A phenylalanine on one helix of the target, the ribonuclease VapC from Thermococcaceae, met two phenylalanines of the starting nanobody at once. Around it lay a mixture of hydrophobic and charged side chains.

Target sequence: MKVYVDVNVLYYFLTANEEFGERARDLLERYSGNMITSALTVWQLYILFRRQKTKLNITDILLDLGIEVVPLTMEILRNAERCKKLDFDDALHYATMRAHGIRTILSNDKDFDKVDVERVF

Starting nanobody: QVQLQESGGGLVQAGGSLRLSCAVSGIPISFALMYWYRQAPGKQRELVAIIGFLGRTKYADSAKGRFTISRDNTKNTVYLQMDNLKPEDTAVYYCNAIHGLEEYWGQGTQVTVSS

A model of the two together, with the target as the first chain:
């Protein structure tokens, strides 16, 4: 059963976050080989790291973690625009989950409790 | 204090083998991208091998089929097994880590391959 990986879990893992880094690592290990995320997530990580001197190859990291990256399509964009319960970035993640039949998200963002997904963190 | 300590270098005849170790303290290697680089006299430092967070590996063309990078998270140590060594493998070998968006280097270990 595939799960969707939100950007905050990846961020906590990559920055070795003092509070959440171990939990993020444990989740990524547990679901290894059964994880999917959006091309949006890759964009968000590059934006989050734009001021870092150390250059990370995010796509290689996601491949190492066994995370499948799926495209951001016009259908997903349109469905995200119709979602009233989430801000647009979260709506894009949710619409991507729906397009791929994924019901579980690895995320520390409680806003996903507003929609019909199981949030695991 | 983060420390990367290489060991296992030395003098070996061509065709021989060496196993380099990089013992890491101050960071868990399970959160790090780990690399081996080498620098021969008069040459620029070059990438030899990469091992990622879950053990995926990549090798420079010069290392493929002869060298194997591996890691032991419980010992917090990365290894480079070097087989069928050639004189052109003579270099100082460096361990390198990226953790928490910071980069760390070891002091290096000398590998000398005689004909």
């Amino acid at each position: 059963m595939k799960v969707y990986v939100d950007v905050n879990v990846l961020y906590y893992f990559l920055t070795a976050n003092e509070e959440f880094g171990e939990r993020a690592r444990d989740l990524l290990e547990r679901y290894s080989g059964n994880m999917i995320t959006s091309a949006l997530t890759v964009w968000q990580l590059y934006i989050l790291f734009r001021r870092q001197k150390t250059k990370l190859n995010i796509t290689d990291i996601l491949l190492d973690l066994g995370i499948e990256v799926v495209p951001l399509t016009m259908e997903i964009l349109r469905n995200a625009e119709r979602c009233k319960k989430l801000d647009f970035d979260d709506a894009l993640h949710y619409a991507t989950m729906r397009a791929h039949g994924i019901r579980t998200i690895l995320s520390n963002d409680k806003d996903f409790d507003k929609v019909d997904v199981e949030r695991v963190f | 204090q983060v420390q990367l300590q290489e060991s296992g270098g030395g003098l070996v005849q061509a065709g021989g083998s060496l196993r380099l170790s990089c013992a890491v303290s101050g960071i868990p290697i399970s959160f790090a991208l780990m690399y081996w680089y080498r620098q021969a006299p008069g040459k620029q430092r070059e990438l030899v091998a990469i091992i990622g967070f879950l053990g995926r590996t990549k090798y420079a063309d010069s290392a493929k089929g002869r060298f194997t990078i591996s890691r032991d998270n419980t010992k917090n140590t990365v290894y480079l097994q070097m087989d069928n060594l050639k004189p052109e493998d003579t270099a100082v070998y460096y361990c390198n880590a990226i953790h928490g968006l910071e980069e760390y280097w070891g002091q290096g270990t000398q590998v000398t391959v005689s004909s």

Every structure here was a computer model, and every effect on binding was predicted from those models, not measured. Residues are numbered sequentially along each chain, without an antibody scheme. Each variant was built on the best design so far, the incumbent.

## L33V+L101V

We begin with two binder leucines shortened to valine. L33, in CDR1, had touched target I61. L101, in CDR3, had rested against target T15, F49, Q52 and L56, its backbone hydrogen-bonded to T54. The variant was predicted to perform far worse than the incumbent. No reliable binding arrangement emerged, so lost hydrophobic reach was only a possible cause, and neither replacement could be singled out.

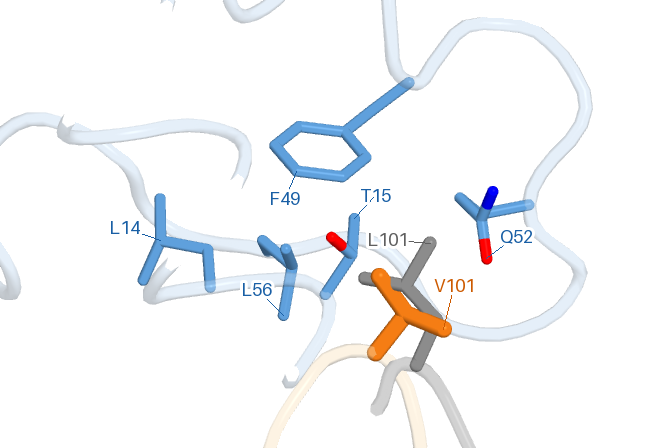
L101V near target T15, F49, Q52 and L56, with the old side chain gray, the new one orange and target residues blue. Dashes in these pictures mark polar contacts in a single prediction; the description keeps to bonds found in a majority of the models.

## F53W

Binder F53, in CDR2, lay against target F13, L14 and I61, with a backbone hydrogen bond to D64. In the model, F53W appeared severely detrimental to binding. The nanobody could not be placed with confidence; perhaps the larger ring fitted poorly in this background.

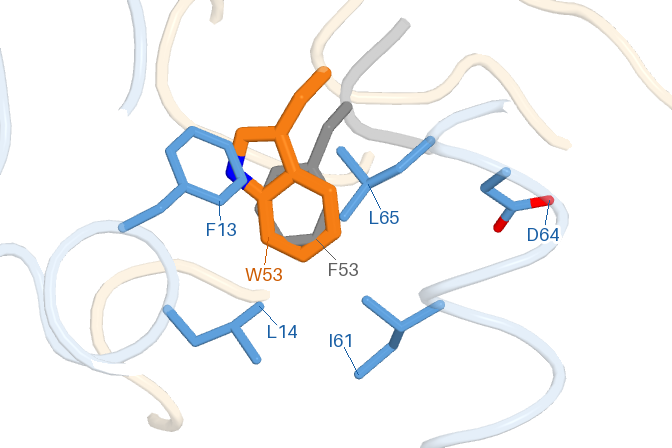
F53W beside target F13, L14, I61 and D64.

## I98V

This replacement trimmed a CDR3 isoleucine that touched target T54 and L56. Binding was expected to stay level with the incumbent, which was retained. The valine still reached target L56, and the few contacts lost here and elsewhere apparently mattered little.

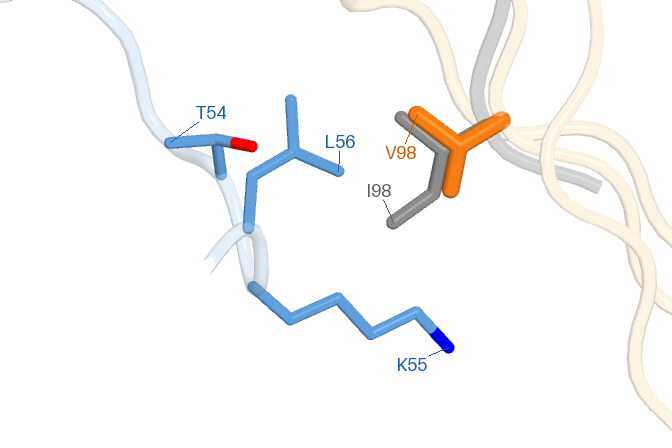
I98V with target T54, K55 and L56.

## L33W+L101Y

Aromatic rings replaced binder L33, beside target I61, and binder L101, among target T15, F49, Q52 and L56. The modelled interaction lost a great deal of strength against the incumbent. No dependable structure resulted. Crowding was plausible, but could have arisen at either position.

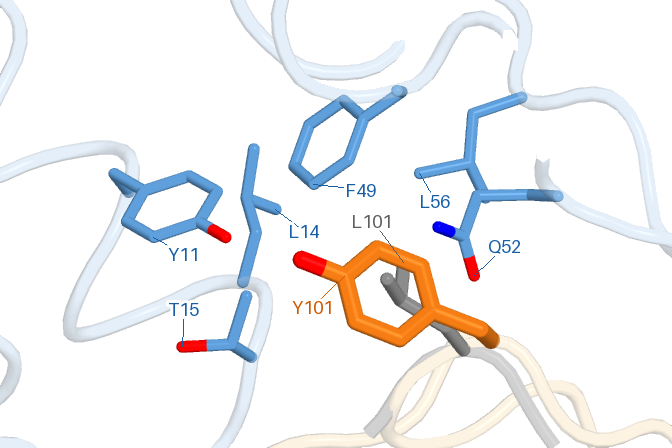
L101Y among target L14, T15, F49, Q52 and L56.

## L101A

Here binder L101 alone changed, cutting back the side chain that met target T15, F49, Q52 and L56. In the prediction, L101A seemed to hurt binding. Alanine kept target F49 and Q52 and gained a backbone hydrogen bond to L14, but lost T15, T54 and L56. A methyl group probably filled too little of this hydrophobic patch.

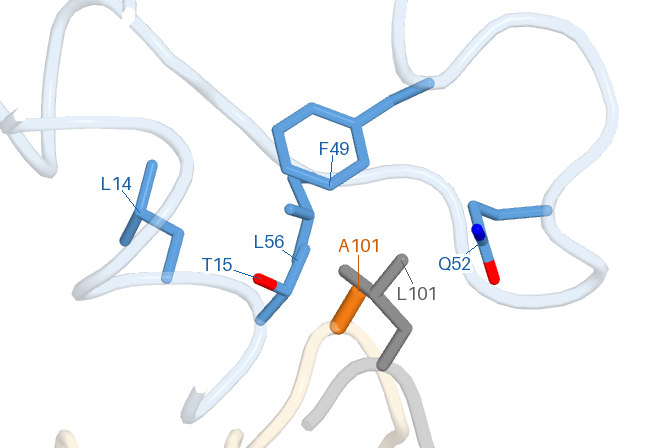
L101A near target L14, F49, Q52 and L56.

## L33R

Binder L33, which touched target I61, became arginine. Carrying L33R, the computed complex appeared more stable than the incumbent, and this variant took its place. The arginine lay along target D64 and formed a salt bridge with it, while binder S30 gained a hydrogen bond to target R25. Pairing with the acid was probably worth more than leucine's small hydrophobic contact.

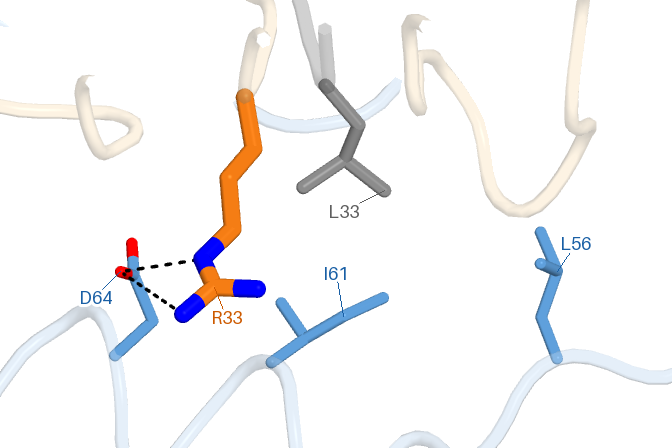
L33R with target L56, I61 and D64.

## R33K+L101F

Lysine replaced binder R33, the partner of target D64, and phenylalanine replaced binder L101, which now touched target F49, L56 and I58. The variant was predicted to perform on par with the incumbent and was not kept. Lysine preserved the salt bridge, and the ring additionally reached target L14, T54 and I61. Conserving charge and hydrophobicity may have sufficed, though opposing effects could have cancelled.

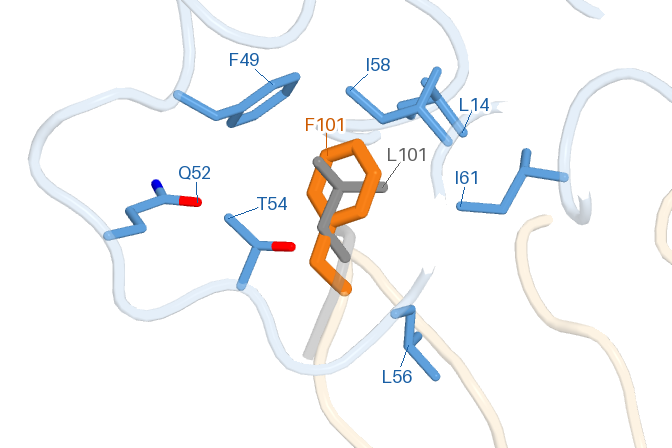
L101F among target L14, F49, L56, I58 and I61.

## P28R

Binder P28, in CDR1, had no consistent contact with the target. P28R appeared beneficial to predicted binding and joined L33R in the incumbent. The arginine formed a salt bridge with target E22 and a hydrogen bond to the backbone of A16. Its length likely extended the interface without sacrificing an existing contact.

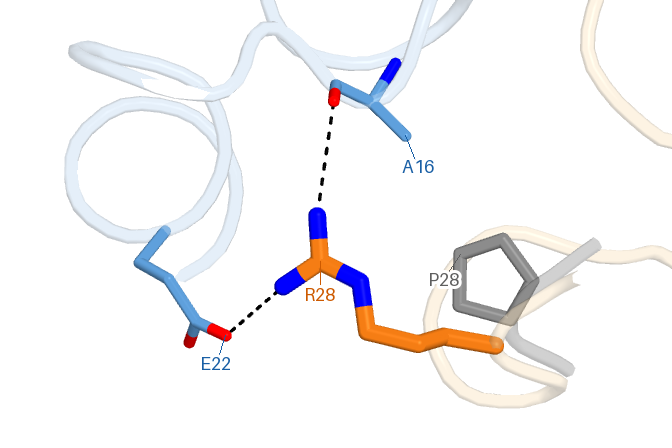
P28R beside target A16 and E22.

## F31I+R33L

Binder F31, in CDR1, spread across target F13, A16, G21, E22 and R25. It became isoleucine, while binder R33, paired with target D64, reverted to leucine. Binding was expected to decrease sharply relative to the incumbent. Isoleucine reached only target F13 and A16, leucine returned to I61, and the nanobody shifted, with binder F53 losing its hold on target I61 and D64. Losing the ring and losing the charge may both have contributed.

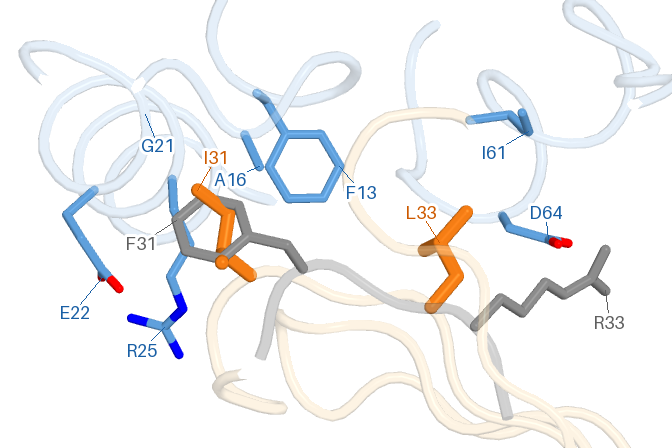
F31I+R33L with target F13, A16, R25, I61 and D64.

## R33Y+F53W

Tyrosine replaced binder R33, the partner of target D64, and tryptophan replaced binder F53, which touched target F13, L14, I61, D64 and L65. The modelled interaction lost strength against the incumbent. Tyrosine touched target L56 and D64 without a salt bridge, a plausible cost. Tryptophan kept target F13, L14 and I61, so it could be accommodated here, though its share of the loss was unclear.

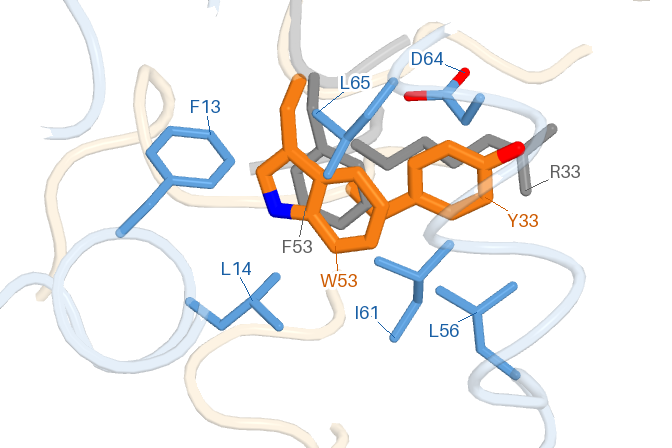
R33Y+F53W near target F13, L14, L56, I61 and D64.

## H99F

Binder H99, in CDR3, only grazed target A16. H99F seemed not to matter for predicted binding, and histidine stayed. Phenylalanine did settle against that alanine, but so small a contact probably offered little.

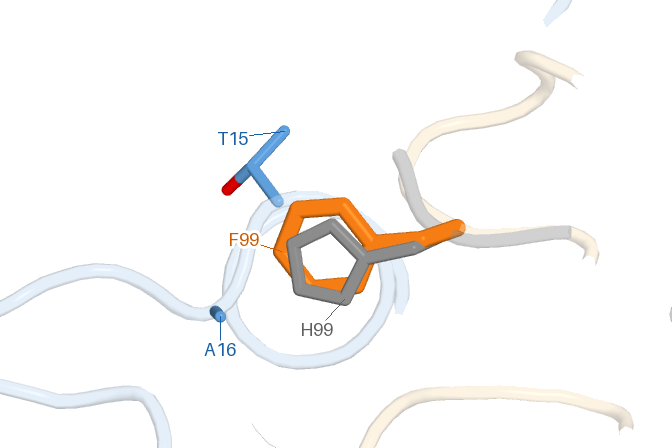
H99F beside target T15 and A16.

## F31G

This replacement removed the binder ring that covered target F13, A16, G21, E22 and R25. Carrying F31G, the computed complex appeared far less stable than the incumbent. Glycine made no lasting contact, and binder R33 also lost its salt bridge to target D64. The ring likely both buried surface and positioned its neighbours.

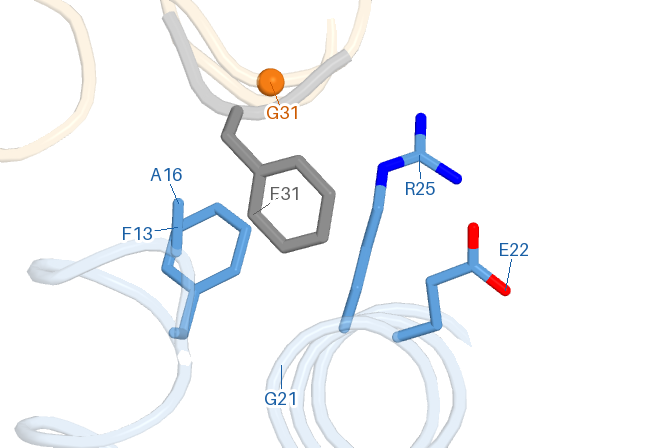
F31G with target F13, A16, G21, E22 and R25.

## R33K+G100N

Binder R33, paired with target D64, became lysine. Binder G100, in CDR3, whose backbone hydrogen-bonded to that of target L14, became asparagine. The variant was predicted to perform far better than the incumbent, and both replacements were carried forward.

The salt bridge and the backbone bond survived. Asparagine added contact with target T15 and a backbone hydrogen bond to Q52, while binder L101 gained target L14. These additions suggested that N100 seated the loop more snugly, although neither replacement was tested alone.

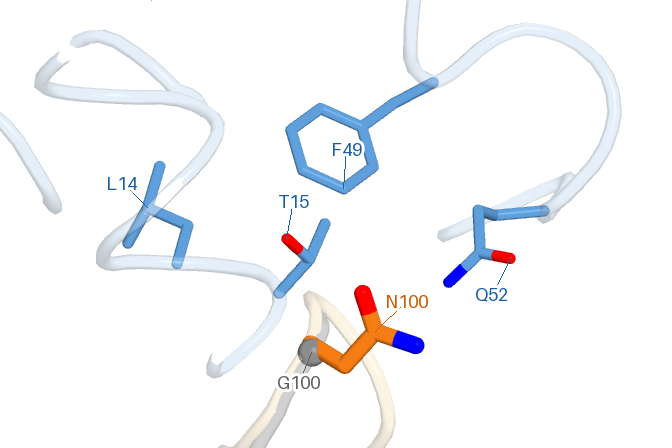
G100N near target L14, T15, F49 and Q52.

## L101D

Binder L101 now nestled among target L14, F49, T54, I58 and I61. L101D appeared strongly detrimental to modelled binding. Aspartate formed a salt bridge with target R51, hydrogen-bonded to T54 and touched F49 and L56, but lost L14, I58 and I61. The new charge pair probably could not repay the lost packing and the cost of stripping water from a carboxylate.

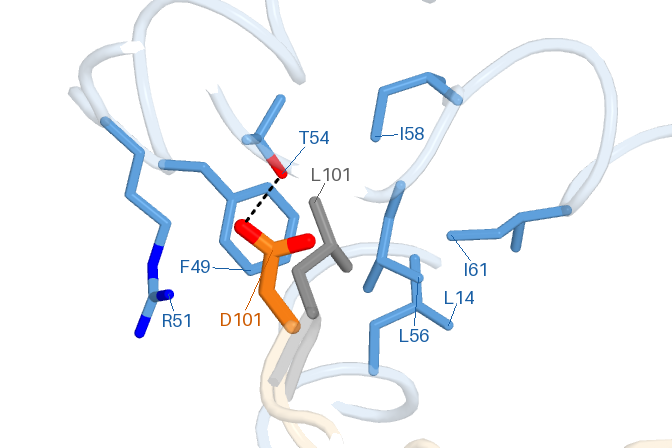
L101D among target F49, R51, T54, I58 and I61.

## S30R

Binder S30, in CDR1, touched and hydrogen-bonded to target R25. With S30R, binding was expected to stay level with the incumbent, so serine remained. Arginine gained a salt bridge to target E22 but came close to the positive R25, and attraction and repulsion may have balanced.

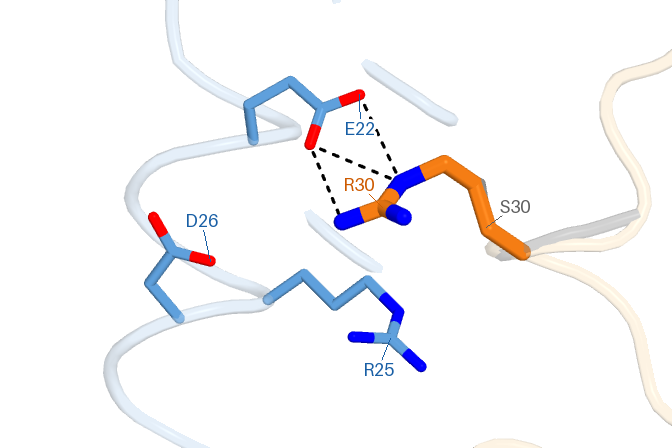
S30R beside target E22, R25 and D26.

## F31E

Glutamate replaced the binder ring lying over target F13, A16, G21, E22 and R25. The predicted interaction lost much of its strength against the incumbent. There was no trustworthy arrangement to inspect, but an acid would presumably cover this surface poorly and might repel target E22.

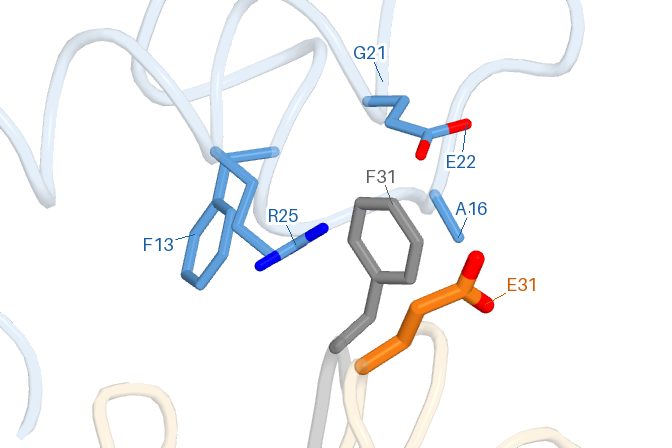
F31E with target F13, A16, G21, E22 and R25.

## What the predictions favored

The best design overall carried P28R+L33K+G100N. It had a confidently modelled interface and was predicted to bind far better than the start.

Final nanobody: QVQLQESGGGLVQAGGSLRLSCAVSGIRISFAKMYWYRQAPGKQRELVAIIGFLGRTKYADSAKGRFTISRDNTKNTVYLQMDNLKPEDTAVYYCNAIHNLEEYWGQGTQVTVSS

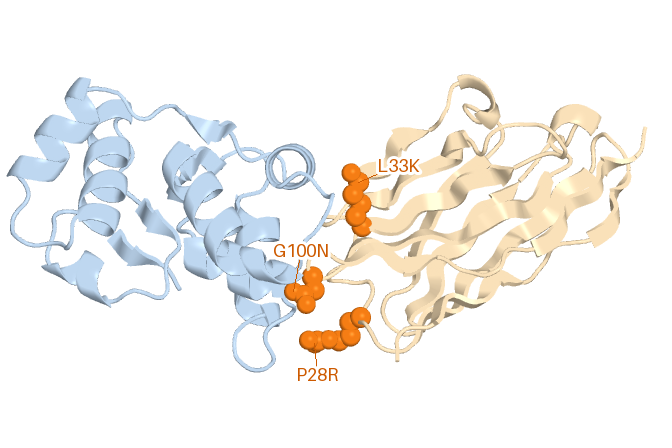
The whole final complex, with the target pale blue, the binder pale orange and side chains that differ from the start as orange spheres.

The predictions favored a hydrophobic core of three binder residues: F31 over target F13 and its neighbours, F53 against target F13, L14 and I61, and L101 beside target F49. Phenylalanine was preferred at the first two positions. The third suited a sizeable nonpolar side chain, with phenylalanine tolerated in one paired variant.

Around that core, they favored positive side chains facing target acids: arginine at binder position 28 for E22, and lysine or arginine at 33 for D64. Asparagine at binder position 100, next to target T15 and Q52, was favored in combination with K33. The replacements tried at binder positions 30, 98 and 99 made little difference.

The models argued against removing the ring at binder position 31, enlarging 53 to tryptophan, giving up the charge at 33, and making 101 small or acidic. New salt bridges accompanied predicted gains when they left the hydrophobic core in place and kept clear of like charges.